# Tuning a minibinder against a Victivallis flavin reductase family protein

The target is a flavin reductase family protein from Victivallis, or possibly one domain of it.

Target sequence: MLGKRAKRPIGLDEFDAGIFSIWNRRRMLLTSGEFVTGMFNAMPVSSGFFGELWGVPAAVVFVRPQRRTFEFLEEYSTFTLCGFSDRKYQEVVEQLGSVSGRDVPDKIARAGLTPVAAKKVDAPIYREAELAVECTRLCRGKLDGRNFFLKSLVEEHYPDRDYHSFYIGRIEAVTGIGKYVKE

The site of interest combines a short helical stretch, one strand residue and neighbouring loops. The binder is a 64-residue miniprotein.

Starting binder: MSDLEELKEKIKNKKVLKVLKERLRKFKEETGFDRGVVKQSDEYYYYASLDENGNVVIEVEKKQ

In silico complex, binder last:
Amino acid sequence: MLGKRAKRPIGLDEFDAGIFSIWNRRRMLLTSGEFVTGMFNAMPVSSGFFGELWGVPAAVVFVRPQRRTFEFLEEYSTFTLCGFSDRKYQEVVEQLGSVSGRDVPDKIARAGLTPVAAKKVDAPIYREAELAVECTRLCRGKLDGRNFFLKSLVEEHYPDRDYHSFYIGRIEAVTGIGKYVKE
Amino acid sequence: MSDLEELKEKIKNKKVLKVLKERLRKFKEETGFDRGVVKQSDEYYYYASLDENGNVVIEVEKKQ
């Protein structure tokens, strides 16, 4: 029997991300860089979109300019989004999200994560992930306080004017356990 | 440049090579396997391993 927890490729027409819980509960880890070279960086994310643009399946991620992952997204052409069980995600956040310093080596290993080669992109995915979404960077933009129709959002979320950049990626592959497969 | 040639060029970098060698040694200690997948595509697996002199070797296998 194919186990309920076994990971398999998921076709985009059967992919069920639970989009209003997977982002809001901070269950996603964003990684950019290259697995083969060891040059990659990861951060937890609590915002994002899955959808379609330009006739292709797409993911949109948001990163503030002071995050190390922003530098990787600017340099490397691919990124991945990995989802975890609630318990595993809390462990990841404790090591990656609560440690602010760029100088804490081996944060990924400390989070109990094992990077492995992704199926279609150069950025790694993780053995411990129950969902992996592999993306090629297509387009970027930056939020601008002047473009906010609801100005209170700027004061609430960007008091330091550190507006998120966003990256639109084509989804190349999805791999996951059965809970991410539409019934 | 082919994906294999591109990969080989990337690992000529001394820092990359050092990191890759360490990953391969750790992988063997943890799993007992001599080679690991470092890249893949729809048609191919790309494996890295260490030869008897400690040099990185890349092998390509077509997926079946």

On the target, F35, V36 and T37 are helical and F40 lies in a strand, while loops supply E34, G38, T114, P115, A117, A118, K119, K120, D122 and R127.

All structures here are computed, so read every effect on binding as a prediction rather than a measurement. Each variant is made from, and compared with, the best design so far, called the baseline. The first baseline is the starting binder, which has no reliable placement on the target.

## V19→R, L20→S and R23→I

Problem: These three residues in the binder's second helix have no established contacts. How do V19→R, L20→S and R23→I affect recognition of the target?

Solution: Predicted recognition suffers, and the baseline stays. Placement remains uncertain, and no single replacement can be blamed.

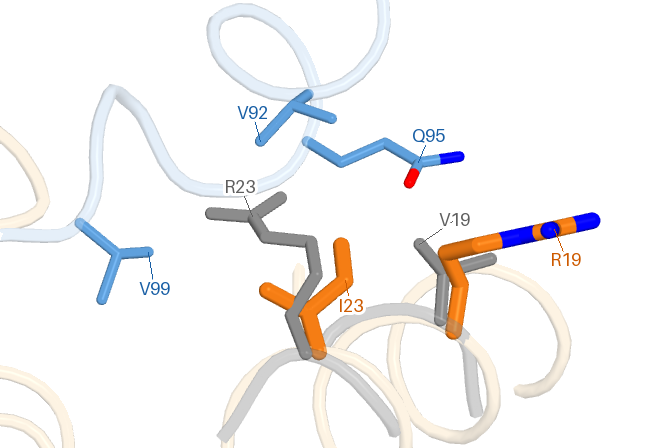
R23→I and V19→R with target V92, Q95 and V99, the old binder overlaid on the new pose; old side chains are gray, new ones orange and target residues blue. The close-ups each come from a single predicted structure, whose polar contacts are dashed; the text goes by what most predictions agree on, which may be fewer bonds.

## F27→E

Problem: Binder F27, also in the second helix, has no known partner. Frankly, is F27→E bad news for binding?

Solution: Yes, modelled binding suffers, so the baseline keeps its phenylalanine. Neither design docks convincingly, leaving no contacts to explain why.

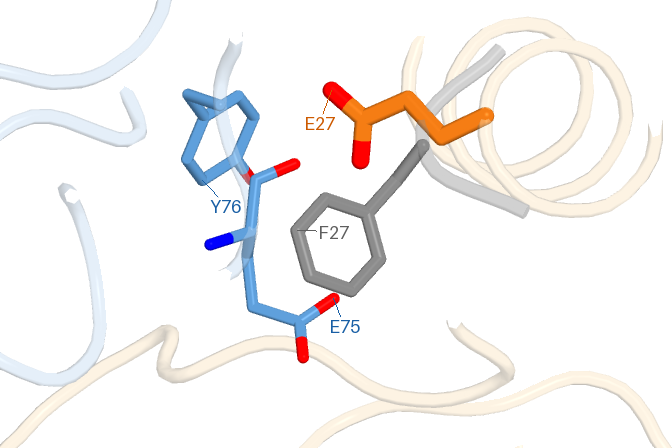
F27→E with target E75 and Y76, the old binder overlaid on the new pose.

## R23→M

Problem: Binder R23 has no dependable contacts. Is R23→M, which removes its charge, tolerated without loss of affinity?

Solution: No, predicted affinity drops. The variant finds no settled position and is set aside.

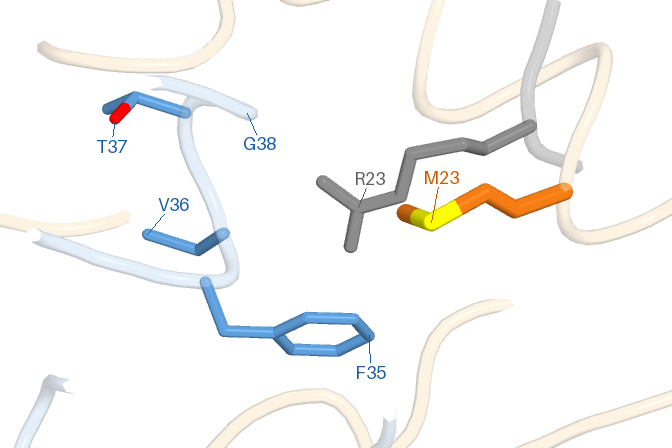
R23→M with target F35, V36, T37 and G38.

## V19→I

Problem: V19→I adds one carbon to a binder helix residue with no assigned partner. Keep or toss, binding-wise?

Solution: Either, since computed binding is about the same, and the baseline retains valine. The isoleucine just grazes target T37 and G38, probably too lightly to matter.

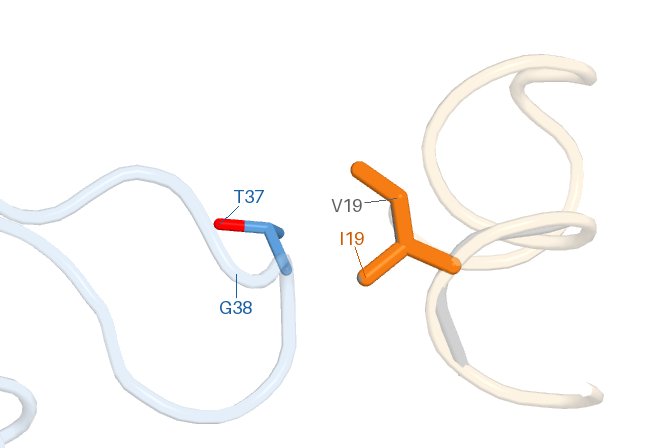
V19→I with target T37 and G38.

## K10→H, V38→N and S41→D

Problem: Binder K10 (first helix), V38 (first strand) and S41 (a loop) lack defined contacts. Should we expect K10→H, V38→N and S41→D to leave binding intact, or change it?

Solution: Expect a change for the worse, so none is kept. Without a trustworthy pose, the cause stays open.

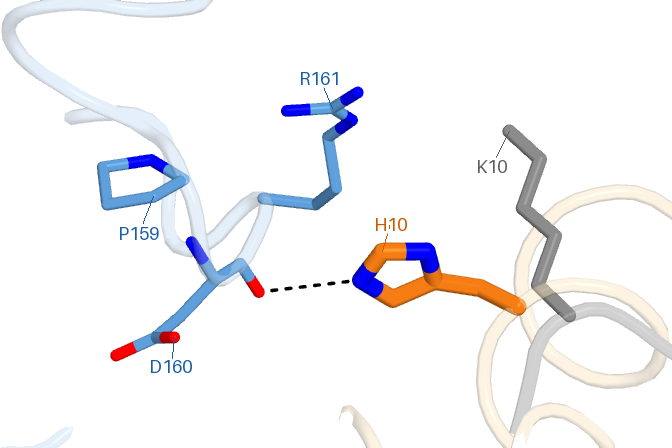
K10→H in an overlay with target P159, D160 and R161.

## K10→R, R23→Q and D42→Y

Problem: The binder's helical K10 and R23 and its loop residue D42 have no clear partners. Is the K10→R, R23→Q and D42→Y variant worth pursuing?

Solution: No, it is predicted to bind worse, and where it sits is still unresolved.

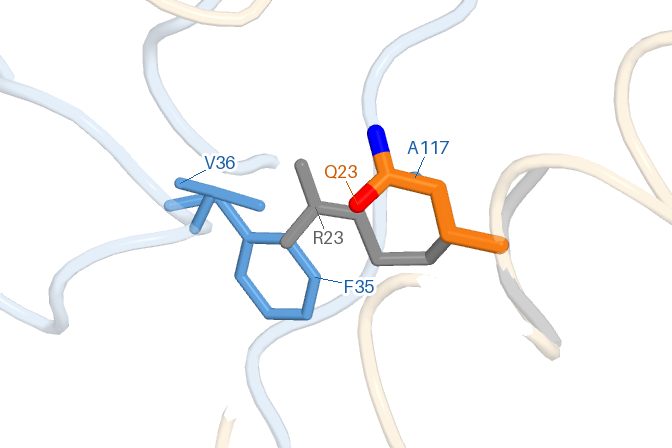
R23→Q in an overlay with target F35, V36 and A117.

## R23→K

Problem: R23→K preserves the positive charge at a binder position whose contacts are unknown. What happens to recognition?

Solution: Modelled recognition suffers, again without reliable docking, and arginine stays. As lysine and methionine both fare worse, charge alone seems not to explain the preference.

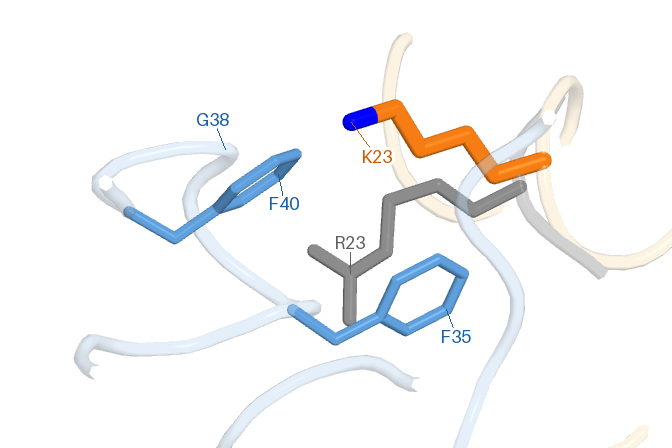
R23→K in an overlay with target F35, G38 and F40.

## K39→E

Problem: K39, in the binder's first strand, has no established partner. Is the charge reversal K39→E bad news?

Solution: Yes, predicted binding weakens, so lysine remains. The pose is too uncertain to pin this on any particular repulsion.

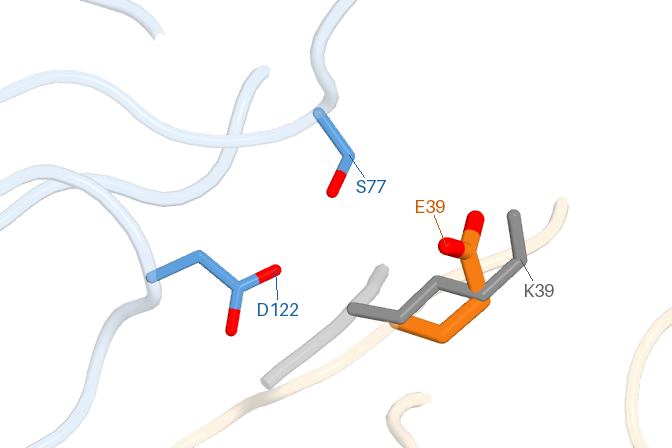
K39→E in an overlay with target S77 and D122.

## D42→V

Problem: D42→V makes an acidic binder loop residue, with no defined contacts, hydrophobic. Is it tolerated without loss of affinity?

Solution: No, computed affinity falls and the replacement is dropped. No credible interface emerges to suggest a reason.

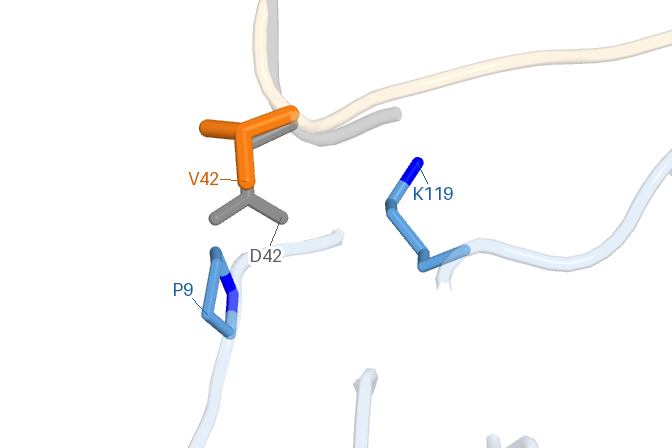
D42→V in an overlay with target P9 and K119.

## R23→N, K39→R and Q40→S

Problem: Binder R23 and the strand neighbours K39 and Q40 have no dependable contacts. R23→N, K39→R and Q40→S: keep or toss?

Solution: Toss, because predicted binding worsens. The binder remains unplaced, and the three effects cannot be separated.

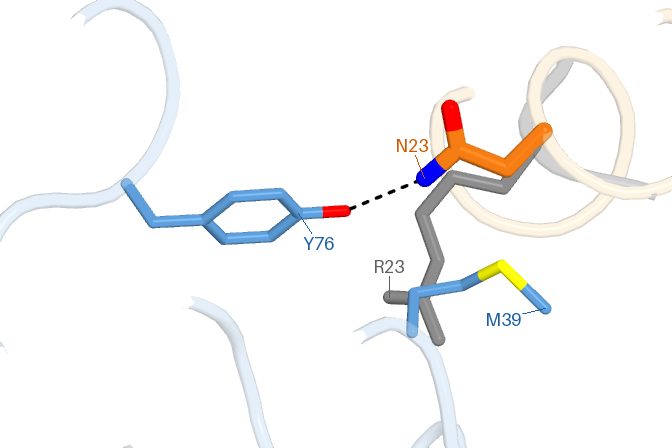
R23→N in an overlay with target M39 and Y76.

## R23→E, K39→M and Q40→S

Problem: The same binder positions, still without known partners, receive R23→E, K39→M and Q40→S. Should binding stay intact, or change?

Solution: It is expected to change for the worse, and the baseline holds. Docking is again too doubtful to interpret.

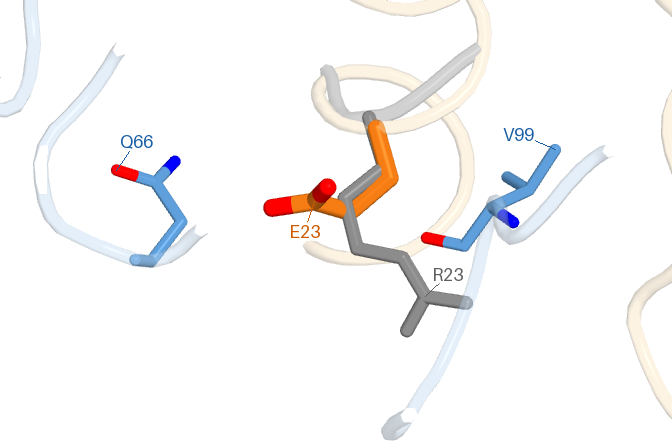
R23→E in an overlay with target Q66 and V99.

## V38→T, K39→P and S41→F

Problem: V38→T, K39→P and S41→F alter the binder's first strand and adjoining loop, where contacts are undetermined. Is this variant worth pursuing?

Solution: No, its modelled binding is weaker, and the starting design remains the baseline. No firm pose appears. Proline lacks the backbone NH used in strand pairing and might disturb the sheet, but it is not tested alone.

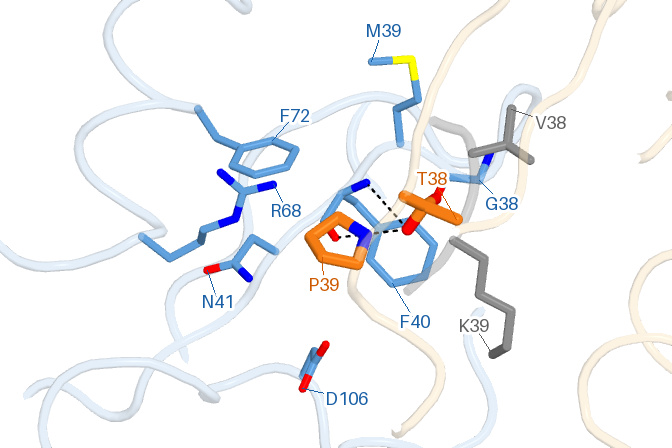
K39→P and V38→T in an overlay with target G38, M39, F40, N41, R68, F72 and D106.

## V19→W, K26→I and G36→M

Problem: Binder V19 and K26 in the second helix, and G36 in the first strand, have no established contacts. How do V19→W, K26→I and G36→M affect recognition?

Solution: Predicted recognition improves greatly, and all three replacements enter the new baseline.

Binder W19 donates a hydrogen bond to the backbone of target F35 and nestles against F35, T37, G38, F40 and P115. Binder M36 also rests against target F35, while I26 makes no lasting contact with the target.

Tryptophan offers a broad ring for packing and an NH for hydrogen bonding. Valine and isoleucine have neither, which would fit the neutral result of V19→I. W19 is thus a plausible contributor, but the gain belongs to the three replacements together.

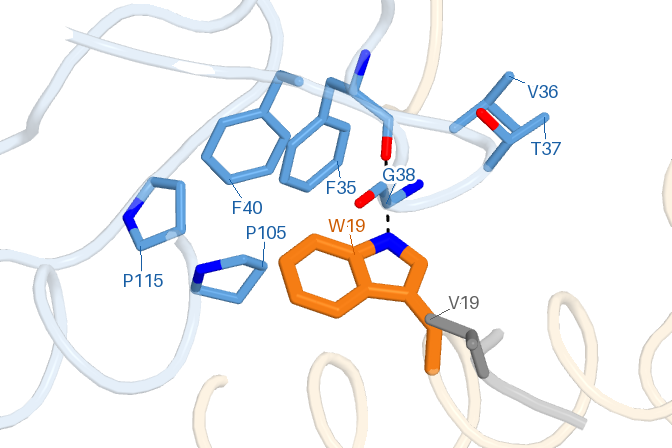
V19→W with target F35, V36, T37, G38, F40, P105 and P115.

## L20→A

Problem: In this baseline, L20 of the binder's second helix leans against target V36. Is trimming it with L20→A bad news for binding?

Solution: Yes, predicted binding suffers, and leucine stays. Alanine holds no steady contact with the target, probably because its lone methyl group cannot reach V36.

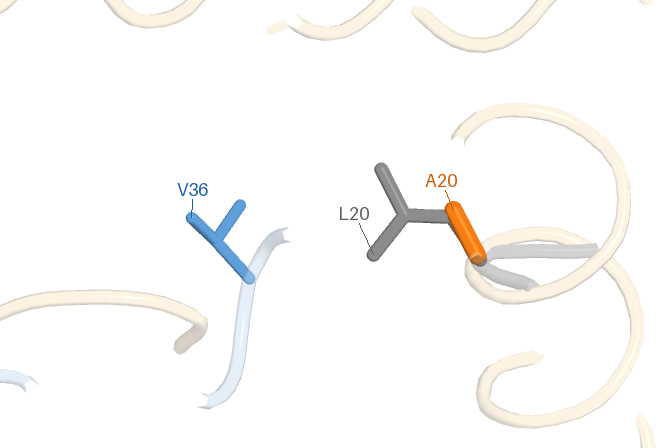
L20→A with target V36.

## L20→F

Problem: L20→F puts an aromatic ring where the binder's leucine meets target V36. Is it tolerated without loss of affinity?

Solution: No, computed affinity falls sharply, and the baseline is unchanged. The binder no longer has a reliable pose. A rigid, bulky ring may not fit the space that leucine fills. Together with the alanine result, this suggests that size and shape matter here as well as hydrophobicity.

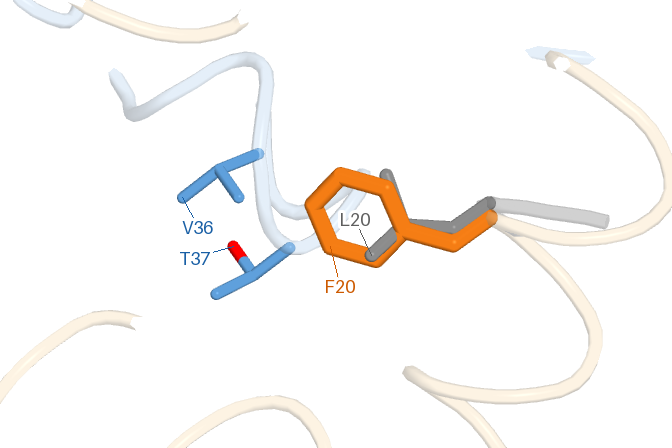
L20→F with target V36 and T37, the variant overlaid on the earlier design's pose.

## F27→E on the W19 baseline

Problem: Binder F27, in the second helix, makes no persistent contact with the target in this baseline. F27→E: keep or toss?

Solution: Keep, because predicted binding improves, making this variant the baseline. E27 forms a salt bridge with target R127, although binder M36 loses its contact with target F35. The new charge pair apparently outweighs that loss.

The same replacement is unfavourable in the starting design. A likely explanation is that glutamate helps only once the binder is positioned to bring it near the arginine.

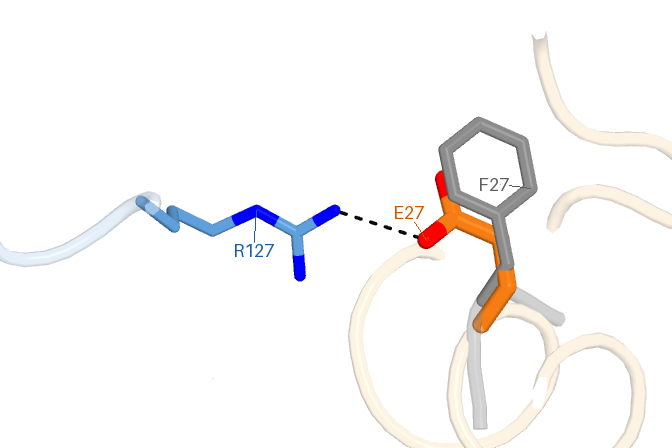
F27→E with target R127.

## The resulting design

The best design overall carries V19→W, K26→I, F27→E and G36→M. It is predicted to bind far better than the start, and its interface is modelled with confidence.

Final binder: MSDLEELKEKIKNKKVLKWLKERLRIEKEETGFDRMVVKQSDEYYYYASLDENGNVVIEVEKKQ

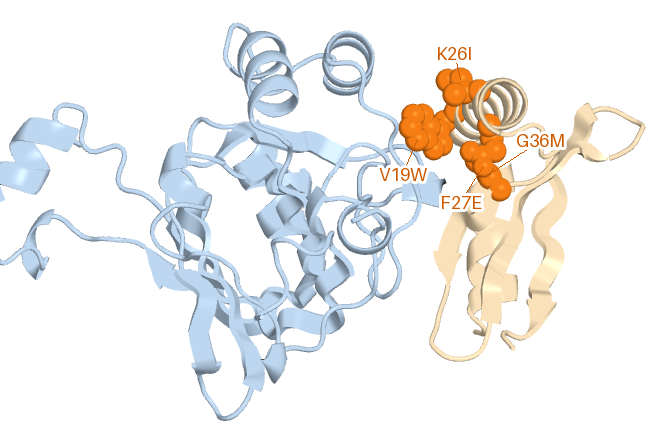
The final complex, with the target pale blue, the binder pale orange and side chains that differ from the start as orange spheres.

## What this target wants from a binder

The predictions favor hydrophobic packing around target F35, V36 and T37. At binder position 19 they point to a large aromatic side chain that can also hydrogen-bond to the F35 backbone, though tryptophan is only tested alongside I26 and M36. At position 20 they favor a medium-sized aliphatic residue, leucine, against target V36. Binder L7 also meets target V36, binder V16 meets T37, and binder V38 lies against F35 and V36.

Around that patch, the models favor complementary charges. Acidic binder residues E27 and E30 pair with target R127, and binder D42 with K120. Basic binder residues K10 and K39 pair with target E34 and D122, respectively. Binder R23 and Q40 add hydrogen bonds to the target backbone, at P115 and A118 in turn. Of these polar contacts, only that of E27 is tested by a single replacement in a well-placed binder.

The predictions argue against shrinking L20 to alanine or enlarging it to phenylalanine. They also counsel caution at binder R23, K39 and D42, since every variant altering them fares worse, albeit without a reliable pose. Overall, they favor securing the packing first and then matching the charges around it.